The starting design is an 85-residue minibinder that rests two helices and a long loop against its target, the AP complex subunit sigma from Sauria.

Target sequence: MIKAILIFNNHGKPRLSKFYQRYSEDTQQQIIRETFHLVSKRDENVCNFLEGGLLIGGSDNKLIYRHYATLYFVFCVDSSESELGILDLIQVFVETLDKCFENVCELDLIFHVDKVHNILAEMVMGGMVLETNMNEIVTQIDAQNKLEKSETFIFQSPRQDR

Starting binder: SRRERRLMRIRLRIEQRILEMQQQGASIEEIEEFLQDVAEFFQNNPGKPTGFPFSKNPEENEPYNEAEVEYLSELLKEFKRALNQ

The predicted pose of the binder on its target:
Amino acid sequence: MIKAILIFNNHGKPRLSKFYQRYSEDTQQQIIRETFHLVSKRDENVCNFLEGGLLIGGSDNKLIYRHYATLYFVFCVDSSESELGILDLIQVFVETLDKCFENVCELDLIFHVDKVHNILAEMVMGGMVLETNMNEIVTQIDAQNKLEKSETFIFQSPRQDR
Amino acid sequence: SRRERRLMRIRLRIEQRILEMQQQGASIEEIEEFLQDVAEFFQNNPGKPTGFPFSKNPEENEPYNEAEVEYLSELLKEFKRALNQ
């Protein structure tokens, strides 16, 4: 099960945080700070394993991450998830972002965090992987973008009622 | 030039995002936070590659030089001032 997905810049500023478990706001901020501290110091070729209970509320969780230019993409998962499978999922996510934004960089996340959440929602729901096929993900996002351009009313609200 | 077009696109994206935020009912403080995030991105990455390594258009990922960072810094100050009028 995926417990959280976090995106940081090189200075630890969060660009996206998604929690699939219920945490207080204070606990979420603590997890964010501690996660960046850990991944930023473990540079290069590291599929990180965290001892249970230190970062995400007392379970055997792993931090699996990739660093792309100015961004860390971090997935906090339990022992049921394959480390290689999650590394591949991160790669699919980043390639999907790059395809949807036509040369993605940190600035696109600053401008369009809502679209990043929409892409993530096509891939992961309730901590469970829904889709890993980039072409299918892009097809769903393109269909949504066409509806938005037509100014057709959609159920997706700007402030999210989720 | 290509670099000038890149800066113009950034200006237009900032303007469009501010309008979207205003239409969504964002406060002046929320819009100022957005502008601060953009300013910090450019201040943090002078002369550094910022695009992902598999990008189709590597010239769009060229580092921003000091003149570009300074131009964008002044531009963002203009946007902040306009919000407070």

Every structure here is computed, and every verdict on binding is drawn from those models rather than from measurement.

The binder's helices cover a hydrophobic patch formed by target Leu107, Ile110 and Phe111. Around its rim, binder Arg13 forms a salt bridge with target Asp108, and binder Asp37 pairs with target Lys13 and Arg15. In the binder's loop, Phe52 and Phe54 reach a second patch around target Tyr68 and Val94. Each variant is made from, and compared with, the parent sequence, meaning the best design so far.

What does G25L/F52L do to the starting design?

Prediction: The modelled interaction gets weaker. Binder position 25 makes no lasting target contact as either residue. Leu52 gains a backbone hydrogen bond with target Val104 but gives up the ring's contacts with target Leu71, Phe73 and Val94. Poorer filling of this patch is a plausible cause, though G25L could also contribute.

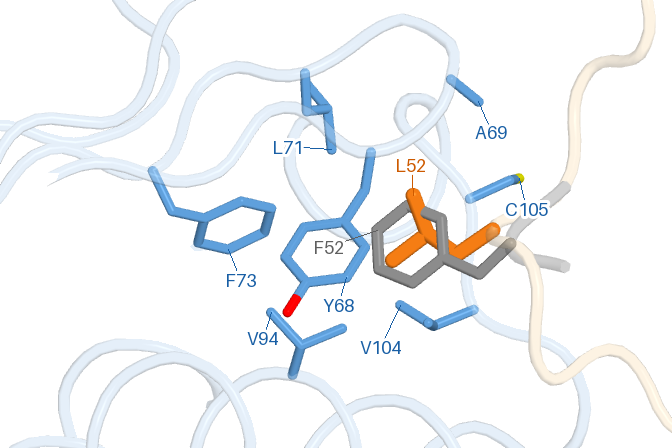
F52L near target Tyr68, Leu71 and Val104, with the old side chain in gray, the new one in orange and target residues in blue. Dashes in these pictures mark polar contacts in a single prediction; only those that persist from model to model count as bonds in the text.

How does R13N, in the first helix, fare?

Prediction: This variant is expected to be a stronger binder, and it becomes the parent sequence. Asn13 still lies against target Phe111 but loses the salt bridge to target Asp108, while binder Ile10 now meets target Leu107. The shorter side chain may let the helix settle more favorably, and exposed salt bridges are often worth little.

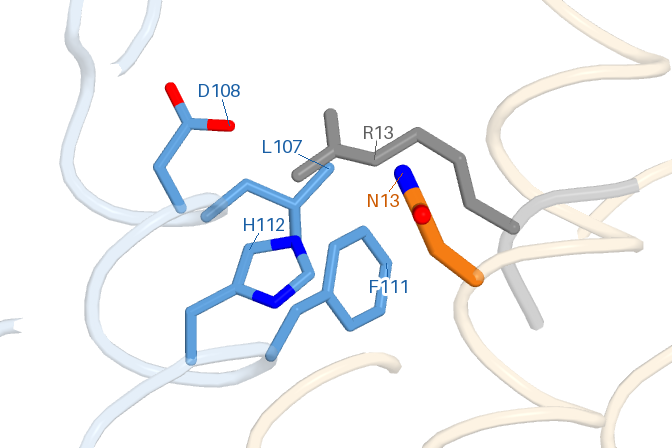
R13N beside target Leu107, Asp108 and Phe111.

What happens with F52D in the loop?

Prediction: Modelled binding is sharply reduced. Phe52 lay among target Tyr68, Leu71, Phe73 and Val94. Aspartate loses those contacts and sits close to target Asp98, probably adding charge repulsion to the cost of lost hydrophobic packing.

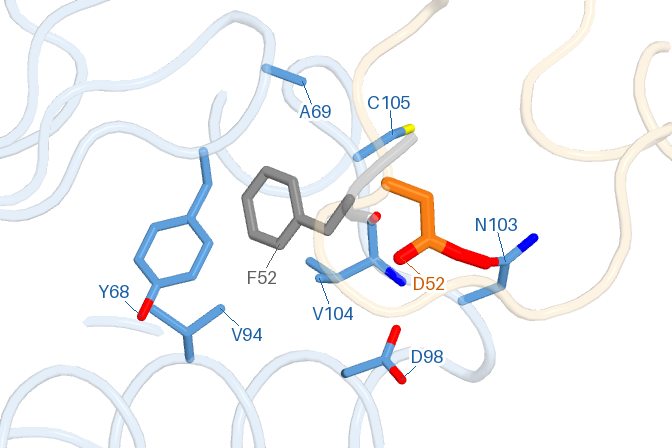
F52D among target Tyr68, Val94, Asp98 and Val104.

And V38E, in the second helix?

Prediction: The substitution is predicted to weaken binding greatly, and the binder can no longer be placed reliably. Val38 only grazes target Leu107, Ile110 and Phe111, but a longer, charged side chain there would likely have to shed water with no partner to compensate.

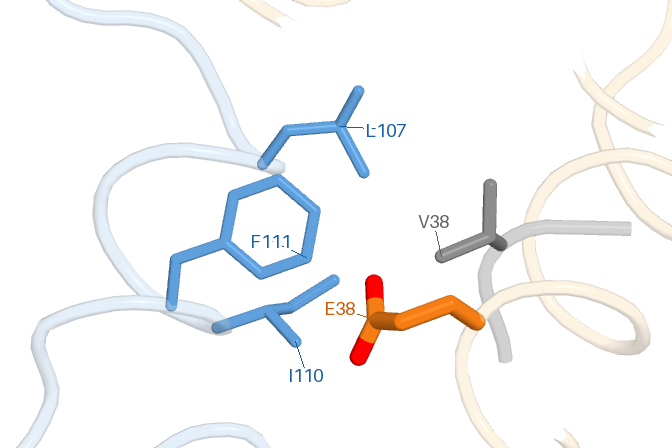
V38E facing target Leu107, Ile110 and Phe111.

What comes of N13R/Q43E/N61D?

Prediction: Predicted binding is reduced. Arg13 recovers its salt bridge with target Asp108, while binder Ile10 leaves target Leu107. Binder position 43 stays off the interface, and position 61 still only brushes target Asn103. The result fits the earlier preference for asparagine over arginine, although the two new acids may matter too.

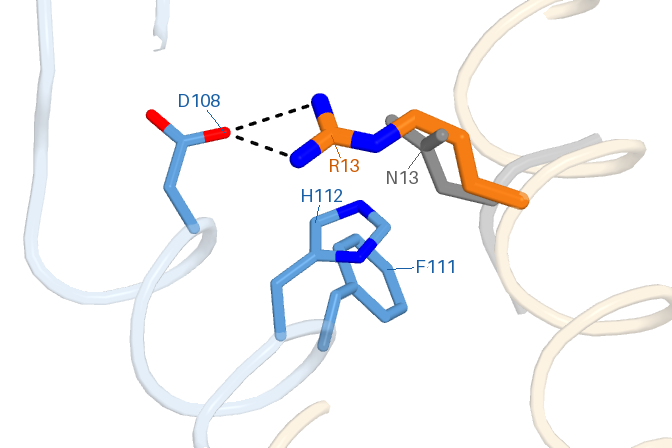
N13R near target Asp108, Phe111 and His112.

How does the loop respond to T50V/F52L/P53I?

Prediction: The modelled interaction gets stronger, and all three substitutions join the parent sequence. Val50 settles against target Cys105. Ile53 reaches target Val94 and Asp98, where proline had no lasting contact, while binder Phe54 lets go of the target. Leu52 again forms a backbone hydrogen bond with target Val104, this time keeping target Leu71 and Phe73 within reach. How well leucine fits seems to depend on its neighbors.

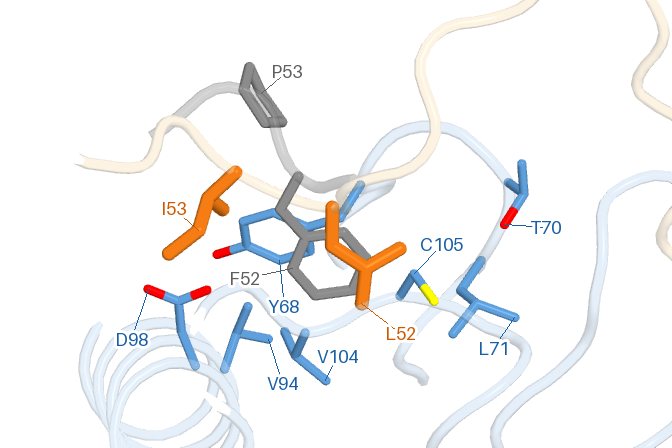
F52L and P53I against target Tyr68, Leu71, Val94, Asp98 and Val104.

What is the effect of N13F/R17E/F41W?

Prediction: A far weaker binder is expected, with no dependable bound arrangement. In the parent sequence, Arg17 pairs with target Asp114, and Phe41 lies against target Glu106 and Leu107. Glutamate could repel that aspartate, and tryptophan, or a new ring at binder position 13, could crowd the interface. These possibilities cannot be separated.

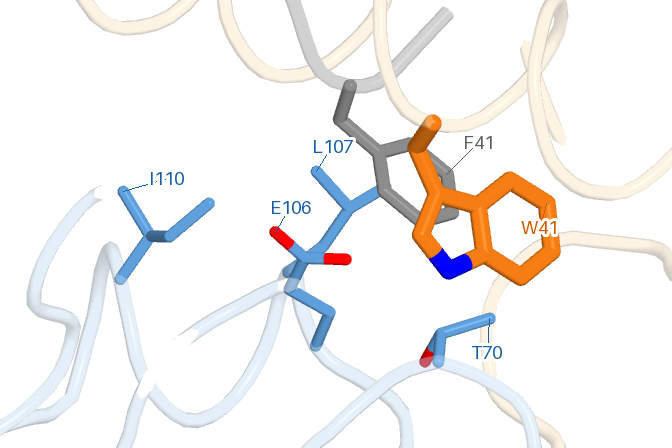
F41W beside target Glu106, Leu107 and Ile110.

Where does F34V/F42H/L52A lead?

Prediction: Predicted binding falls steeply, and the binder's position becomes uncertain. Binder Phe34 covered target Ile110 and Phe111, Phe42 met target Leu107, and Leu52 occupied the patch around target Tyr68. Smaller or more polar replacements probably strip packing from both patches at once.

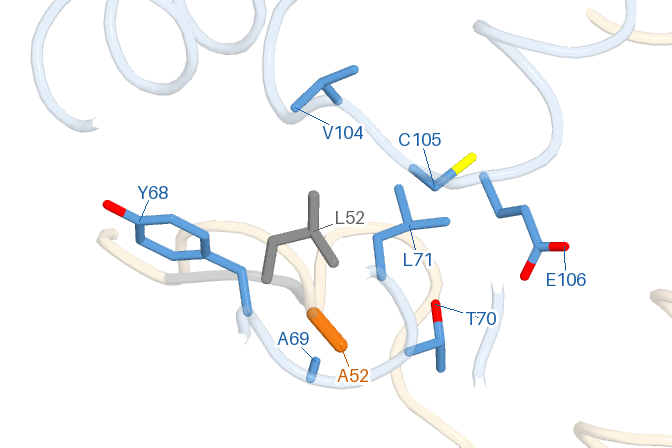
L52A among target Tyr68, Leu71, Val104 and Cys105.

What about N13D/N44Q?

Prediction: The pair is predicted to weaken binding. Binder position 13 still touches target Phe111, and position 44 still touches target His11, so the contacts offer no explanation.

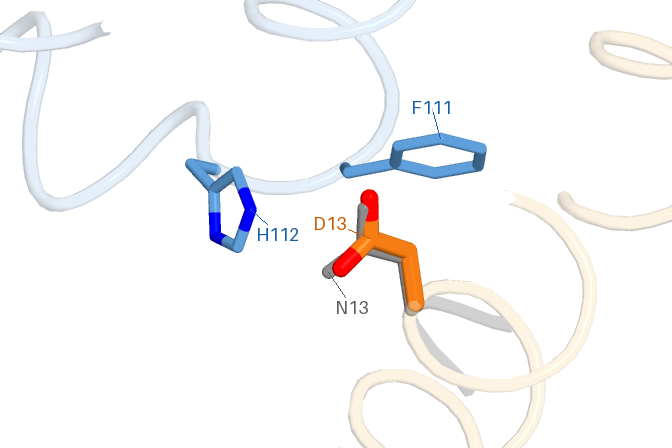
N13D next to target Phe111 and His112.

How does E40K/F41Q/I53V compare with the parent sequence?

Prediction: The modelled interaction gets much weaker. Gln41 keeps the ring's neighbors and adds a hydrogen bond to target Glu106, but offers less nonpolar surface. Val53 no longer reaches target Val94, and Lys40 replaces an acid that lay near target Lys13. The salt bridge from binder Arg17 to target Asp114 also goes. New contacts, including a salt bridge from binder Glu33 to target Lys13, apparently cannot compensate.

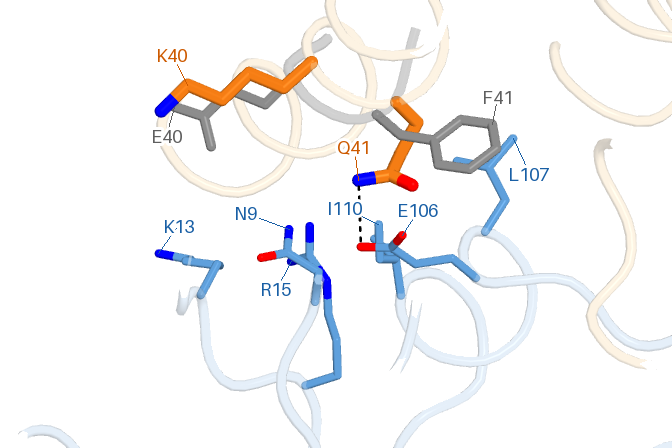
F41Q and E40K near target Lys13, Glu106, Leu107 and Ile110.

What follows from R17Q/F42H/F54K?

Prediction: Expected binding drops a long way. Gln17 loses the salt bridge to target Asp114, and His42 loses hold of target Leu107, while binder position 54 is disengaged before and after. Either loss could matter, and fresh contacts from binder Arg2 and Arg6 suggest that the whole binder shifts.

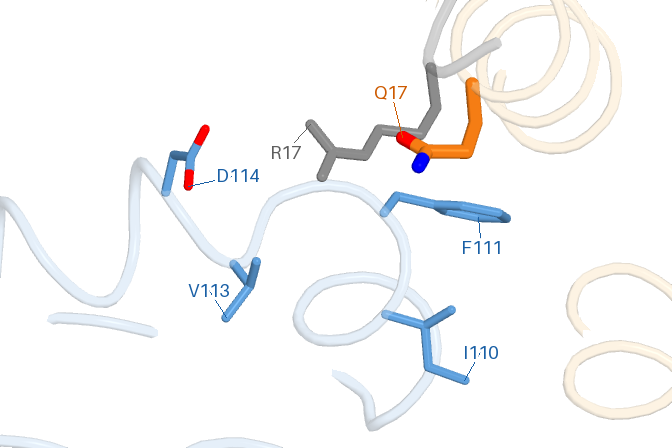
R17Q beside target Phe111 and Asp114.

What does D37V do on its own?

Prediction: This variant is expected to be a weaker binder. Valine keeps the contact with target Ile110 but cannot form the salt bridges to target Lys13 and Arg15. This positively charged edge of the site appears to favor an acid.

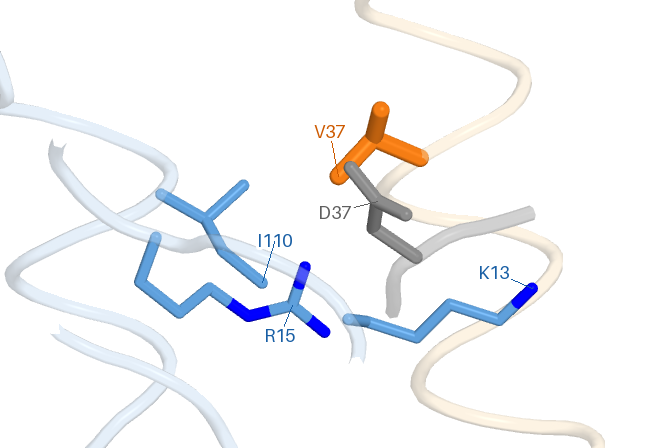
D37V facing target Lys13, Arg15 and Ile110.

How does F34P/N61T turn out?

Prediction: Predicted binding is greatly reduced. Pro34 only skims target Ile110 and loses target Phe111, while Thr61 drops a hydrogen bond to target Asn103. Proline also lacks the backbone hydrogen that a helix relies on, so it may distort the binder's second helix.

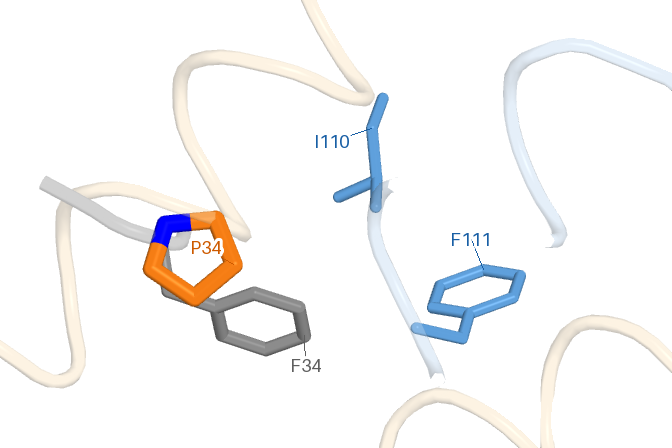
F34P opposite target Ile110 and Phe111.

What happens with R17L/F41Y/F42A?

Prediction: The set is predicted to weaken binding severely, leaving no trustworthy model of the complex. Leu17 cannot form a salt bridge with target Asp114, Ala42 removes a ring from target Leu107, and Tyr41 adds a hydroxyl that must be accommodated. Any of these might contribute.

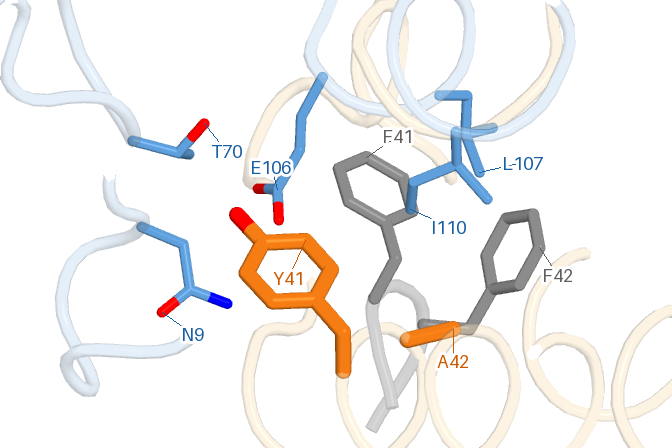
F41Y and F42A, laid onto the parent sequence's pose, near target Glu106, Leu107 and Ile110.

What does I53P do to the loop?

Prediction: The modelled interaction gets weaker. Proline gives up target Val94 and Asp98, binder Val50 loses target Cys105, and binder Leu52 loses target Leu71. Binder Phe54 returns to the surface, evidently without making up the difference. This single reversal isolates a benefit of Ile53, which may both supply packing and position its neighbors.

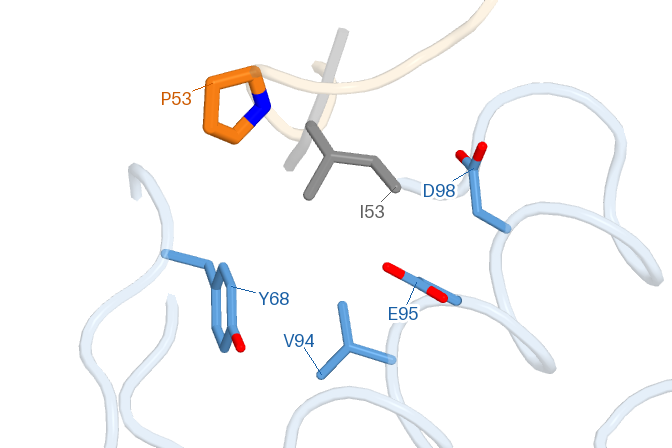
I53P near target Tyr68, Val94, Glu95 and Asp98.

And how does N13D/G51N fare?

Prediction: Predicted binding is improved, and both substitutions are kept. Locally, little changes: Asp13 stays against target Phe111, and Asn51, like glycine, only brushes the target around Asn103 and Val104. Elsewhere, binder Ile10 and Val38 engage target Leu107, and binder Leu52 reaches target Val94, while the links from binder Arg17 to target Asp114 and from binder Asn61 to target Asn103 disappear. N13D fared worse alongside N44Q, so the partner substitution seems to matter, perhaps here through the loop's shape.

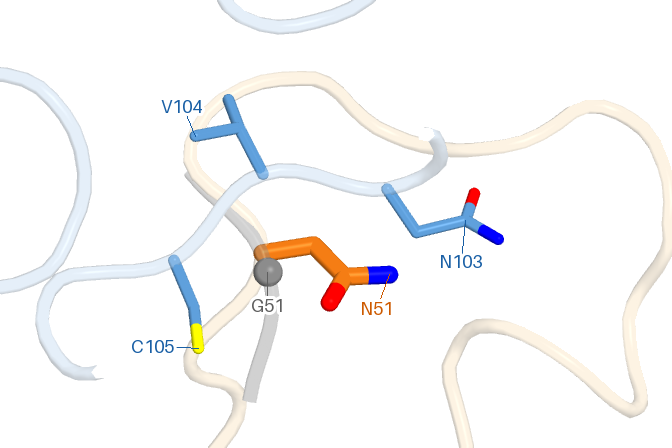
G51N beside target Asn103, Val104 and Cys105.

That variant is the best overall. It carries R13D/T50V/G51N/F52L/P53I relative to the start, has a confidently modelled interface, and is expected to be a much stronger binder than the starting design.

Final binder: SRRERRLMRIRLDIEQRILEMQQQGASIEEIEEFLQDVAEFFQNNPGKPVNLIFSKNPEENEPYNEAEVEYLSELLKEFKRALNQ

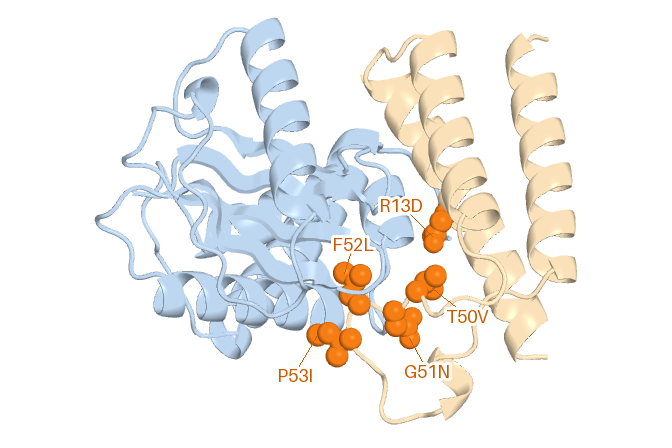
The whole final complex, with the target in pale blue, the binder in pale orange and side chains that differ from the start as orange spheres.

The predictions favor a binder that covers both of this target's hydrophobic patches. On the helices, that means Phe34, Phe41 and Phe42, supported by the aliphatic Ile10, Ile14 and Val38, over target Leu107, Ile110 and Phe111, although the three rings were only ever changed alongside other residues. In the loop, it means nonpolar side chains at positions 50, 52 and 53, with Leu52 hydrogen bonded to the backbone of target Val104 and Ile53 against target Val94.

At the rim, the models favor an acid at binder position 37, facing target Lys13 and Arg15, and a short polar residue over arginine at position 13. The clearest things to avoid are acids at binder positions 38 and 52 and proline at 53. Replacing the second helix's phenylalanines also looks risky, and a new salt bridge or hydrogen bond is no guarantee of better predicted binding.